# Editing a minibinder against a phage protein

The starting design is a 69-residue minibinder whose strands lie against a strand, helices and loops of its target, a phage protein.

Target sequence: MKIKVWTDSNNRLLNWAYADENRPVGPTDEGFEVIEVDDAVGLYENHASVIDGQVVPDTGYDPDTASPTPEPSEADLANAETMKTVASLTVSNAALIKQVATLTKEAKS

Starting binder: SKKTYKLVSAKVYDRKTGKIIKLDAVAIIDDKGNRIYILFDENGKYLPARYHSSYIDDDDEVGLDVYFN

Predicted structure:
Amino acid sequence: MKIKVWTDSNNRLLNWAYADENRPVGPTDEGFEVIEVDDAVGLYENHASVIDGQVVPDTGYDPDTASPTPEPSEADLANAETMKTVASLTVSNAALIKQVATLTKEAKS
Amino acid sequence: SKKTYKLVSAKVYDRKTGKIIKLDAVAIIDDKGNRIYILFDENGKYLPARYHSSYIDDDDEVGLDVYFN
């Protein structure tokens, strides 16, 4: 798989993202390099280096102990679910308004 | 503390299948810029997961390495 990597002057992995598979491997003028990797494992921002077109995680770094995924609070989860629901309803309402306009036009013909 | 909530598209690497899948997510960003992601399955239900996040670019897309149970 192909990824974009942003590095500092010491080849420290600053950021990464998925790349389109038809992007050529190599440096770009967009501030990142495209490299080919086997999987998305070990891509630890600020805790890995890009060496010879490979991502090498820092020896002894364990993200599950050093940077565990935070558990969302009940309030965070409720707010996120509300935001997701509102966004979905906004799209559905826009689609429904279009259907009503179409049906109204057909009834008047 | 003040938090920002942003709807994003998550590209998730599924370690079991080796596939990248797209899921809806909400990024929760604190006033220090720390981020957590609430993932939703294809049915819009909360999907609890462990992940290592990537950068959110200008397309509101995030790459995640997700540990599914």
């Amino acid at each position: 798989m192909k990824i974009k990597v942003w590095t500092d002057s010491n080849n420290r992995l600053l950021n990464w993202a998925y790349a389109d598979e038809n992007r050529p491997v190599g440096p770009t003028d967009e501030g990142f390099e495209v490299i080919e990797v086997d999987d998305a494992v070990g891509l630890y921002e600020n805790h890995a280096s890009v060496i010879d077109g490979q991502v090498v995680p820092d020896t002894g770094y364990d993200p599950d102990t050093a940077s565990p995924t935070p558990e969302p609070s009940e309030a965070d989860l409720a707010n996120a679910e509300t935001m997701k629901t509102v966004a979905s309803l906004t799209v559905s309402n826009a689609a429904l308004i279009k259907q009503v306009a179409t049906l109204t036009k057909e009834a008047k013909s | 503390s003040k938090k920002t909530y942003k709807l994003v598209s998550a590209k998730v690497y599924d370690r079991k299948t080796g596939k990248i899948i797209k899921l809806d997510a909400v990024a929760i960003i604190d006033d220090k810029g720390n981020r957590i992601y609430i993932l939703f399955d294809e049915n819009g239900k909360y999907l609890p997961a462990r992940y290592h996040s990537s950068y959110i670019d200008d397309d509101d897309e995030v790459g995640l390495d997700v540990y599914f149970n």

Binder Tyr5, Val26, Ile38 and Phe40 meet the target helix running through Asp76 to Lys84. Binder Leu64 makes a backbone hydrogen bond to target Tyr18, while binder His52 rests against target Tyr44 and Pro63.

All structures and binding effects here are computed, with no experimental measurement behind them. Each variant is compared with the reference, the best design so far. Residues belong to the binder unless marked as the target's.

## D24E+A49V+G63S

What does D24E+A49V+G63S do to the interaction with the target?

Prediction: It tightens the interaction. In the fifth strand, Gly63 only grazes target Trp16 and Tyr18, whereas Ser63 nestles against both and Ala17, hydrogen-bonding to the Tyr18 backbone. Glu24 keeps the salt bridge to target Lys84, and loop residue Val49 makes no steady contact. Serine is a plausible contributor, though not isolated. This variant becomes the reference.

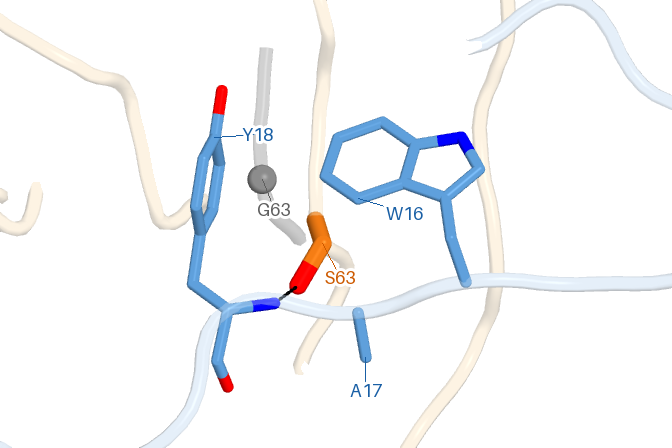
G63S beside target Trp16, Ala17 and Tyr18, with the old side chain gray, the new one orange and target residues blue. These views use one predicted model apiece and draw its polar contacts as dashes; only those that persist from model to model count as bonds in the text.

## Y5F+H52M+D65F

Will Y5F+H52M+D65F let the binder engage the target more strongly?

Prediction: No, less strongly. In the first strand, Phe5 lacks the hydroxyl of Tyr5 and loses its hydrogen bonds to target Asp76 and Asn79. In the fourth, Met52 leaves target Tyr44 and Pro63 for Pro68. Phe65 adds contact with target Ala17, but the binder shifts. The reference stands.

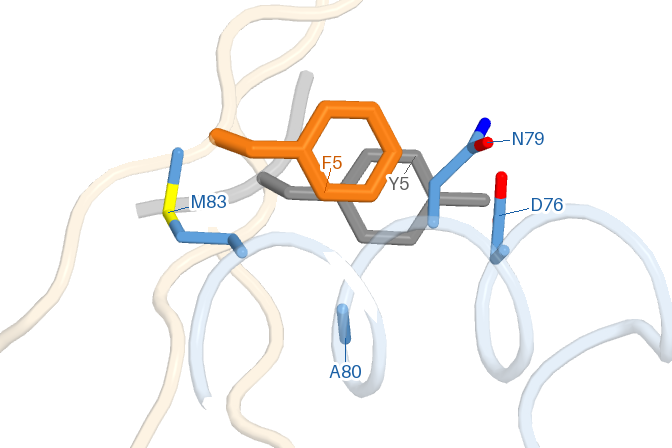
Y5F beside target Asp76, Asn79 and Met83.

## K3A+L64Q+Y67E

What consequence does K3A+L64Q+Y67E have for binding?

Prediction: Binding becomes much weaker, with no reliable placement of the binder. Ala3 cannot keep the salt bridge from Lys3 to target Asp76. Glu67 replaces a tyrosine that hydrogen-bonds to target Asp64, possibly setting like charges together. Leu64 bonds through its backbone, so any harm from glutamine may be indirect. The edits are dropped.

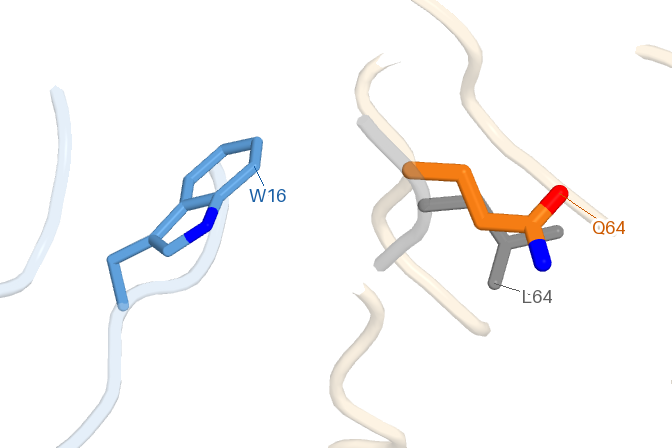
L64Q near target Trp16.

## R50Y+S63I

Can I order R50Y+S63I without worrying about losing binding?

Prediction: No, binding likely drops sharply, and no convincing complex emerges. Tyrosine lacks the charge that pairs Arg50 with target Asp64. Isoleucine lacks the hydroxyl of Ser63 and may crowd the target strand. Neither edit is kept.

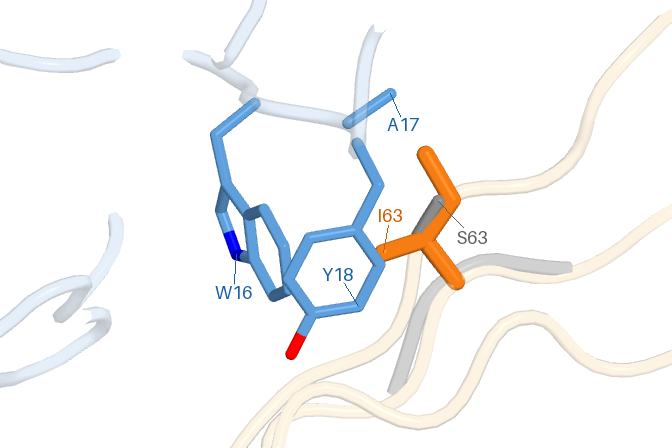
S63I, laid onto the earlier design's pose, beside target Trp16, Ala17 and Tyr18.

## I28Y+H52Q+D57L

How would you describe the impact of I28Y+H52Q+D57L on binding?

Prediction: Strongly negative, most likely. Tyr28 gains a hydrogen bond to target Asp76, but Gln52 gives up the histidine's contacts with target Tyr44 and Pro63. Leu57 loses the aspartate's salt bridge to target Lys4. The new bond evidently cannot compensate, and the reference stays.

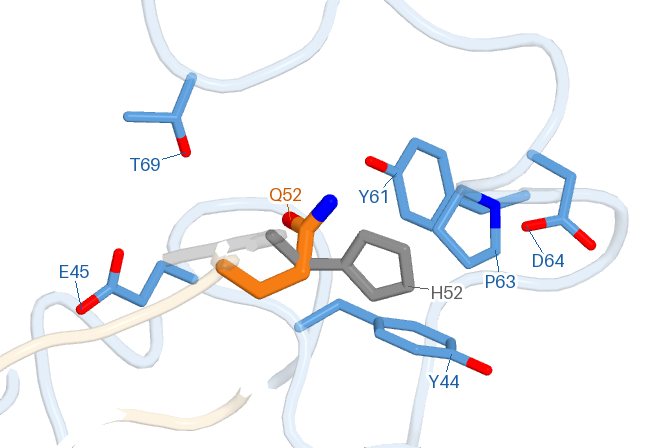
H52Q among target Tyr44, Glu45, Pro63 and Thr69.

## E24T+Y51L

Does E24T+Y51L reduce the binder's affinity for the target?

Prediction: No, it raises it. Thr24, in the second strand, still touches target Lys84 without a salt bridge. Leu51 retains the backbone bond to target Thr69 but loses the tyrosine's packing. These local losses do not explain the gain, though Tyr13 elsewhere picks up a bond to the backbone of target Asp38. This is the new reference.

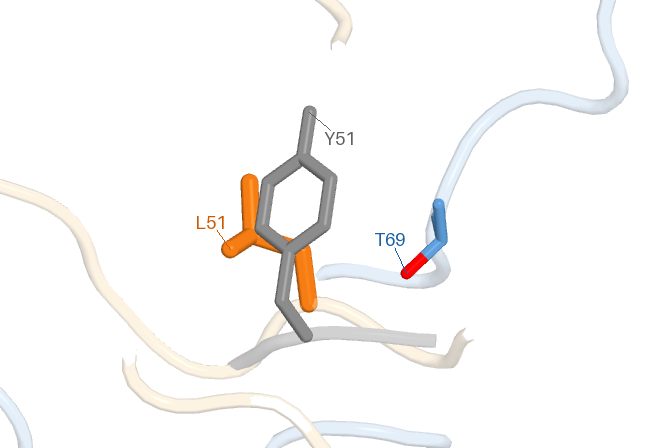
Y51L beside target Thr69.

## K11Q+D65F

What does K11Q+D65F do to the interaction with the target?

Prediction: It loosens the interaction greatly, leaving the binder's position uncertain. Lys11, in the first strand, lies against target Tyr18, and Asp65 against target Trp16. Glutamine may suit the tyrosine ring less than a long, charged lysine does, or phenylalanine may be too bulky. Both are set aside.

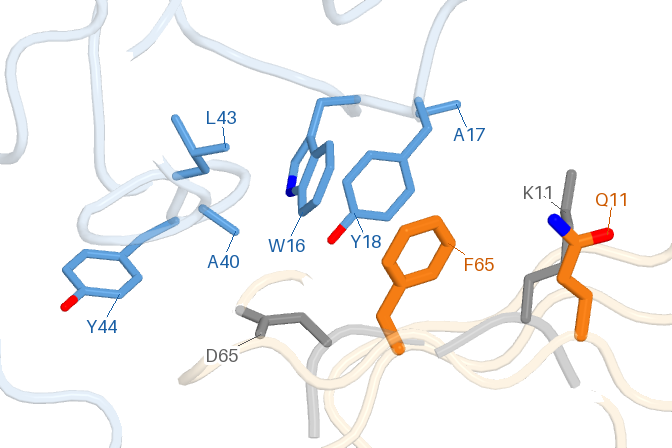
D65F and K11Q near target Trp16, Tyr18, Ala40 and Leu43.

## Y46Q+H52F

Will Y46Q+H52F let the binder engage the target more strongly?

Prediction: No, far less strongly. Loop residue Gln46 trades packing against target Leu77 for hydrogen bonds to that residue's backbone and target Glu81. Phe52 still touches target Pro63 but loses Tyr44 and the histidine's hydrogen bond to target Asp64, which a phenyl ring cannot supply. The reference is unchanged.

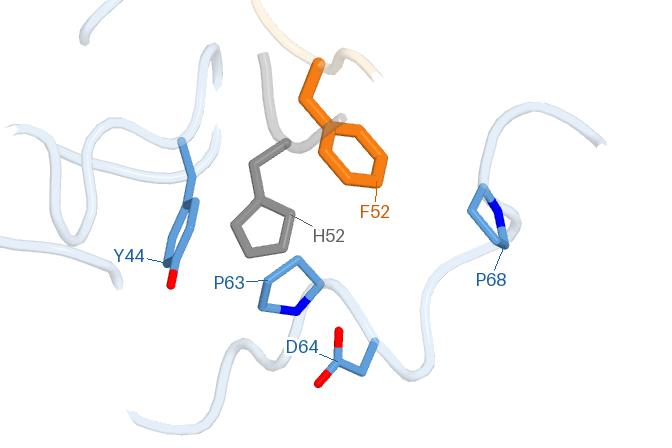
H52F beside target Tyr44, Pro63 and Asp64.

## K3R+Y5Q+G44L

What consequence does K3R+Y5Q+G44L have for binding?

Prediction: Binding becomes weaker. Arg3 preserves the salt bridge to target Asp76, and loop residue Leu44 adds packing to its backbone bond with target Lys84. Gln5 still touches target Asn79 and Met83 but loses the hydrogen bonds to Asp76 and Asn79, making it the likeliest culprit. None carries forward.

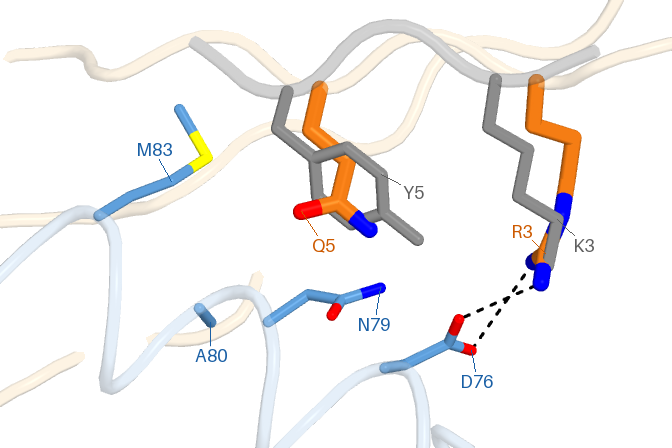
Y5Q and K3R near target Asp76, Asn79 and Met83.

## V12I+I28V+D65V

Can I order V12I+I28V+D65V without worrying about losing binding?

Prediction: Yes, binding should improve. Where Asp65 touches only target Trp16, Val65 also reaches Ala40 and Leu43, so a compact nonpolar group seems to suit this greasy patch. Ile12 remains at the fringe of target Tyr18, and Val28 keeps contact with target Asp76. The edits share the credit and form the new reference.

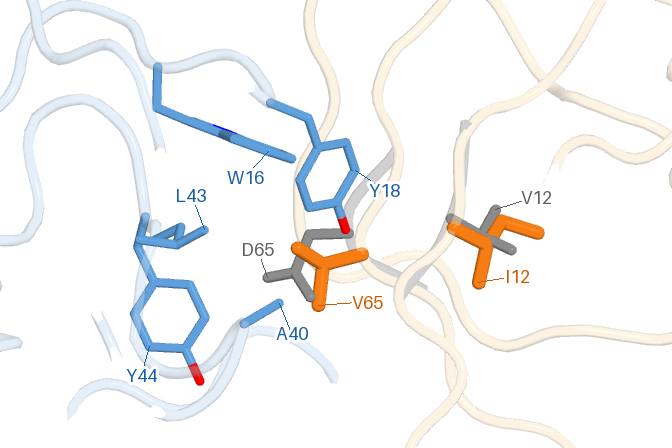
D65V and V12I near target Trp16, Tyr18, Ala40 and Leu43.

## K11Q+H52F

How would you describe the impact of K11Q+H52F on binding?

Prediction: Very negative, most likely, with no dependable binding arrangement. The edits remove the lysine lying against target Tyr18 and the histidine bonding to target Asp64. Each appears in an earlier weakened variant, but their effects cannot be separated. The reference holds.

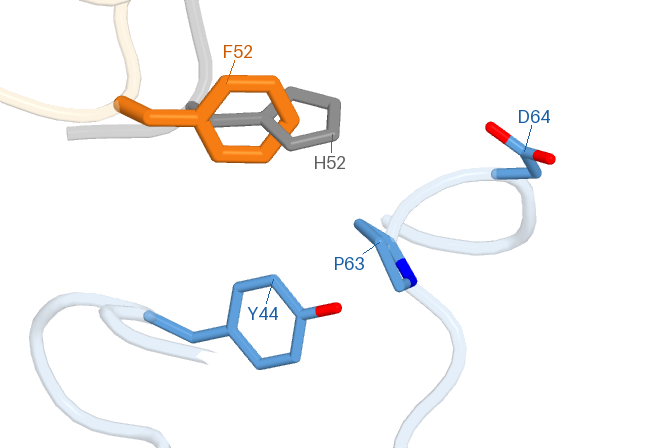
H52F near target Tyr44, Pro63 and Asp64.

## Y5D+H52F

Does Y5D+H52F reduce the binder's affinity for the target?

Prediction: Yes, it reduces it greatly, and the binder cannot be placed with confidence. Asp5 replaces a hydrogen-bonding ring with a negative charge near target Asp76, which may repel it. Phe52 again cannot bond to target Asp64. The variant is discarded.

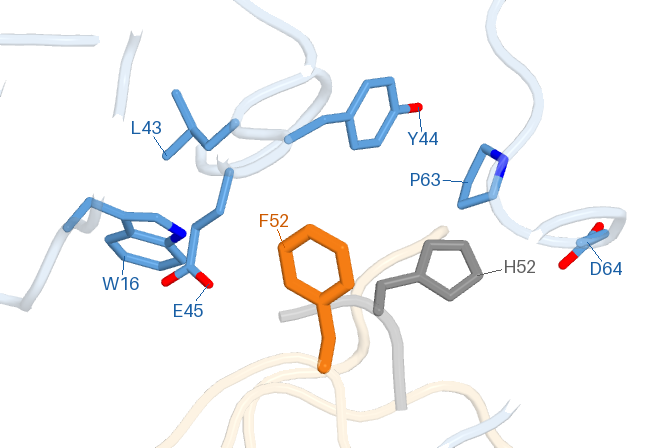
H52F amid target Trp16, Tyr44, Pro63 and Asp64.

## Y5N+R50L+L64F

What does Y5N+R50L+L64F do to the interaction with the target?

Prediction: It loosens the interaction severely, and no trustworthy complex forms. Asn5 is probably too short to span target Asp76, Asn79 and Met83 as tyrosine does. Leu50 cannot form the salt bridge to target Asp64, and Phe64 might disturb the backbone pairing with target Tyr18. The reference remains.

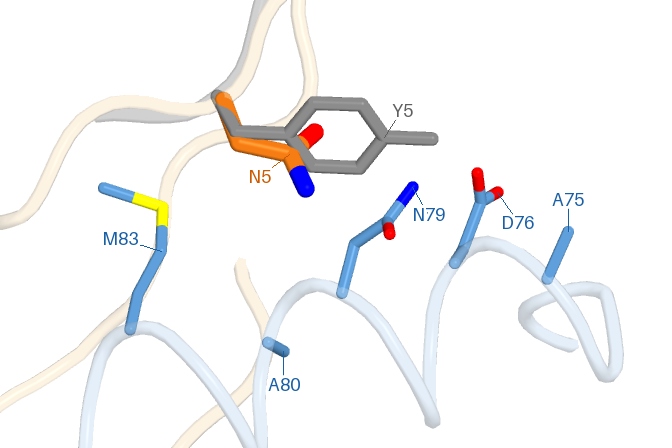
Y5N, laid onto the earlier design's pose, beside target Asp76, Asn79 and Met83.

## V28N+H52I+S63M

Will V28N+H52I+S63M let the binder engage the target more strongly?

Prediction: No, much less strongly, with the binder's placement unresolved. Ile52 and Met63 lack the polar groups that suit target Asp64 and the Tyr18 backbone, respectively. Asn28 replaces a valine touching target Asp76 with a residue less suited to strands. These edits are not retained.

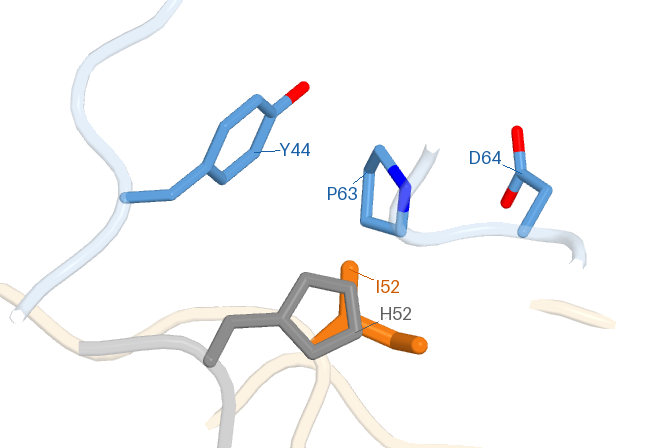
H52I beside target Tyr44, Pro63 and Asp64.

## K11L+L64Y

What consequence does K11L+L64Y have for binding?

Prediction: Binding becomes far weaker. Leu11 still lies against target Tyr18, but Tyr64 loses the backbone bond to it. Tyr13 also loses contacts with target Met1, Tyr18 and Asp38, suggesting that the disturbance spreads. The reference is kept.

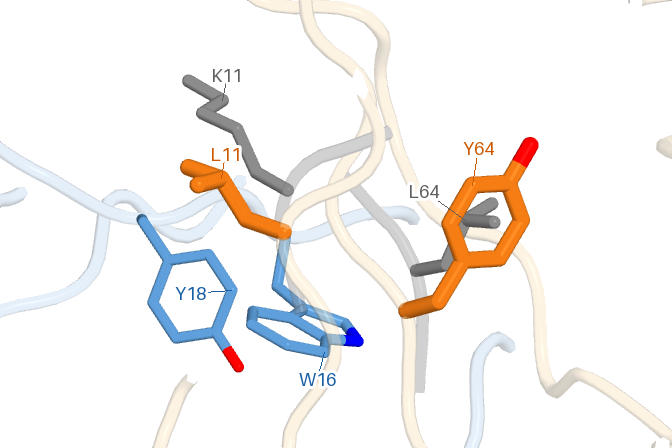
L64Y and K11L near target Trp16 and Tyr18.

## K11V+Y46F

Can I order K11V+Y46F without worrying about losing binding?

Prediction: No, binding likely falls steeply. Val11 keeps contact with target Tyr18, and Phe46 with target Pro72 and Leu77, so the edited sites explain little. However, Tyr13 loses hydrogen bonds to target Tyr18 and Asp38. Lys11 may help position this neighbor, though that is not isolated. The reference stays.

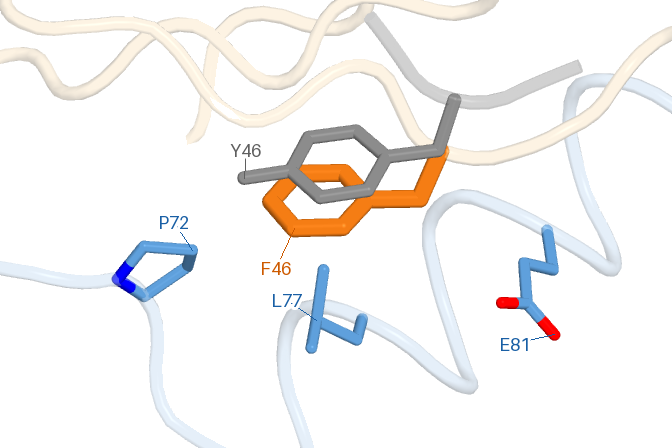
Y46F beside target Pro72, Leu77 and Glu81.

## What does this target want from a binder?

The best design carries V12I+D24T+I28V+A49V+Y51L+G63S+D65V. It is predicted to bind far better than the start, with a confidently modelled interface.

Final binder: SKKTYKLVSAKIYDRKTGKIIKLTAVAVIDDKGNRIYILFDENGKYLPVRLHSSYIDDDDEVSLVVYFN

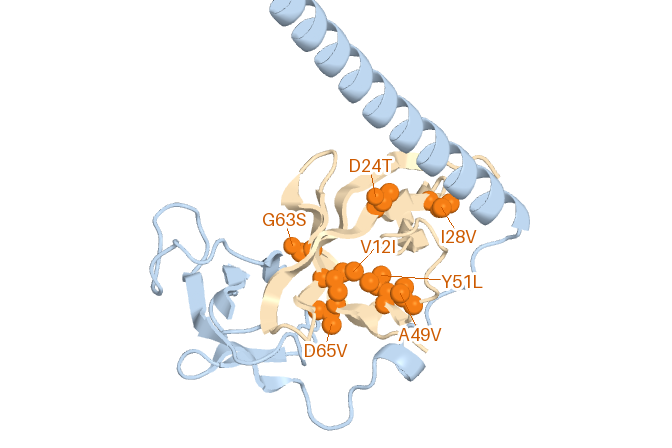
The final complex, target pale blue and binder pale orange, with side chains that differ from the start as orange spheres.

Along the target strand, the predictions favor a small hydrogen-bonding serine at binder position 63, an intact backbone bond from Leu64, and a compact nonpolar valine at 65. Lys11 and Tyr13 cover target Tyr18, with Arg15 pairing with target Asp39.

Along the target helix, they favor a hydroxyl-bearing ring at 5, a positive charge at 3, and packing from Val26, Val28, Ile38, Phe40 and Tyr46. Around target Asp64, they favor the charge of Arg50 and the polar ring of His52. The salt bridge at 24 and the ring at 51 appear dispensable.

They argue against replacing Tyr5, Lys11, Arg50, His52 or Leu64, and against bulky residues at 63 or phenylalanine at 65. Because every variant combines edits, these preferences remain inferences.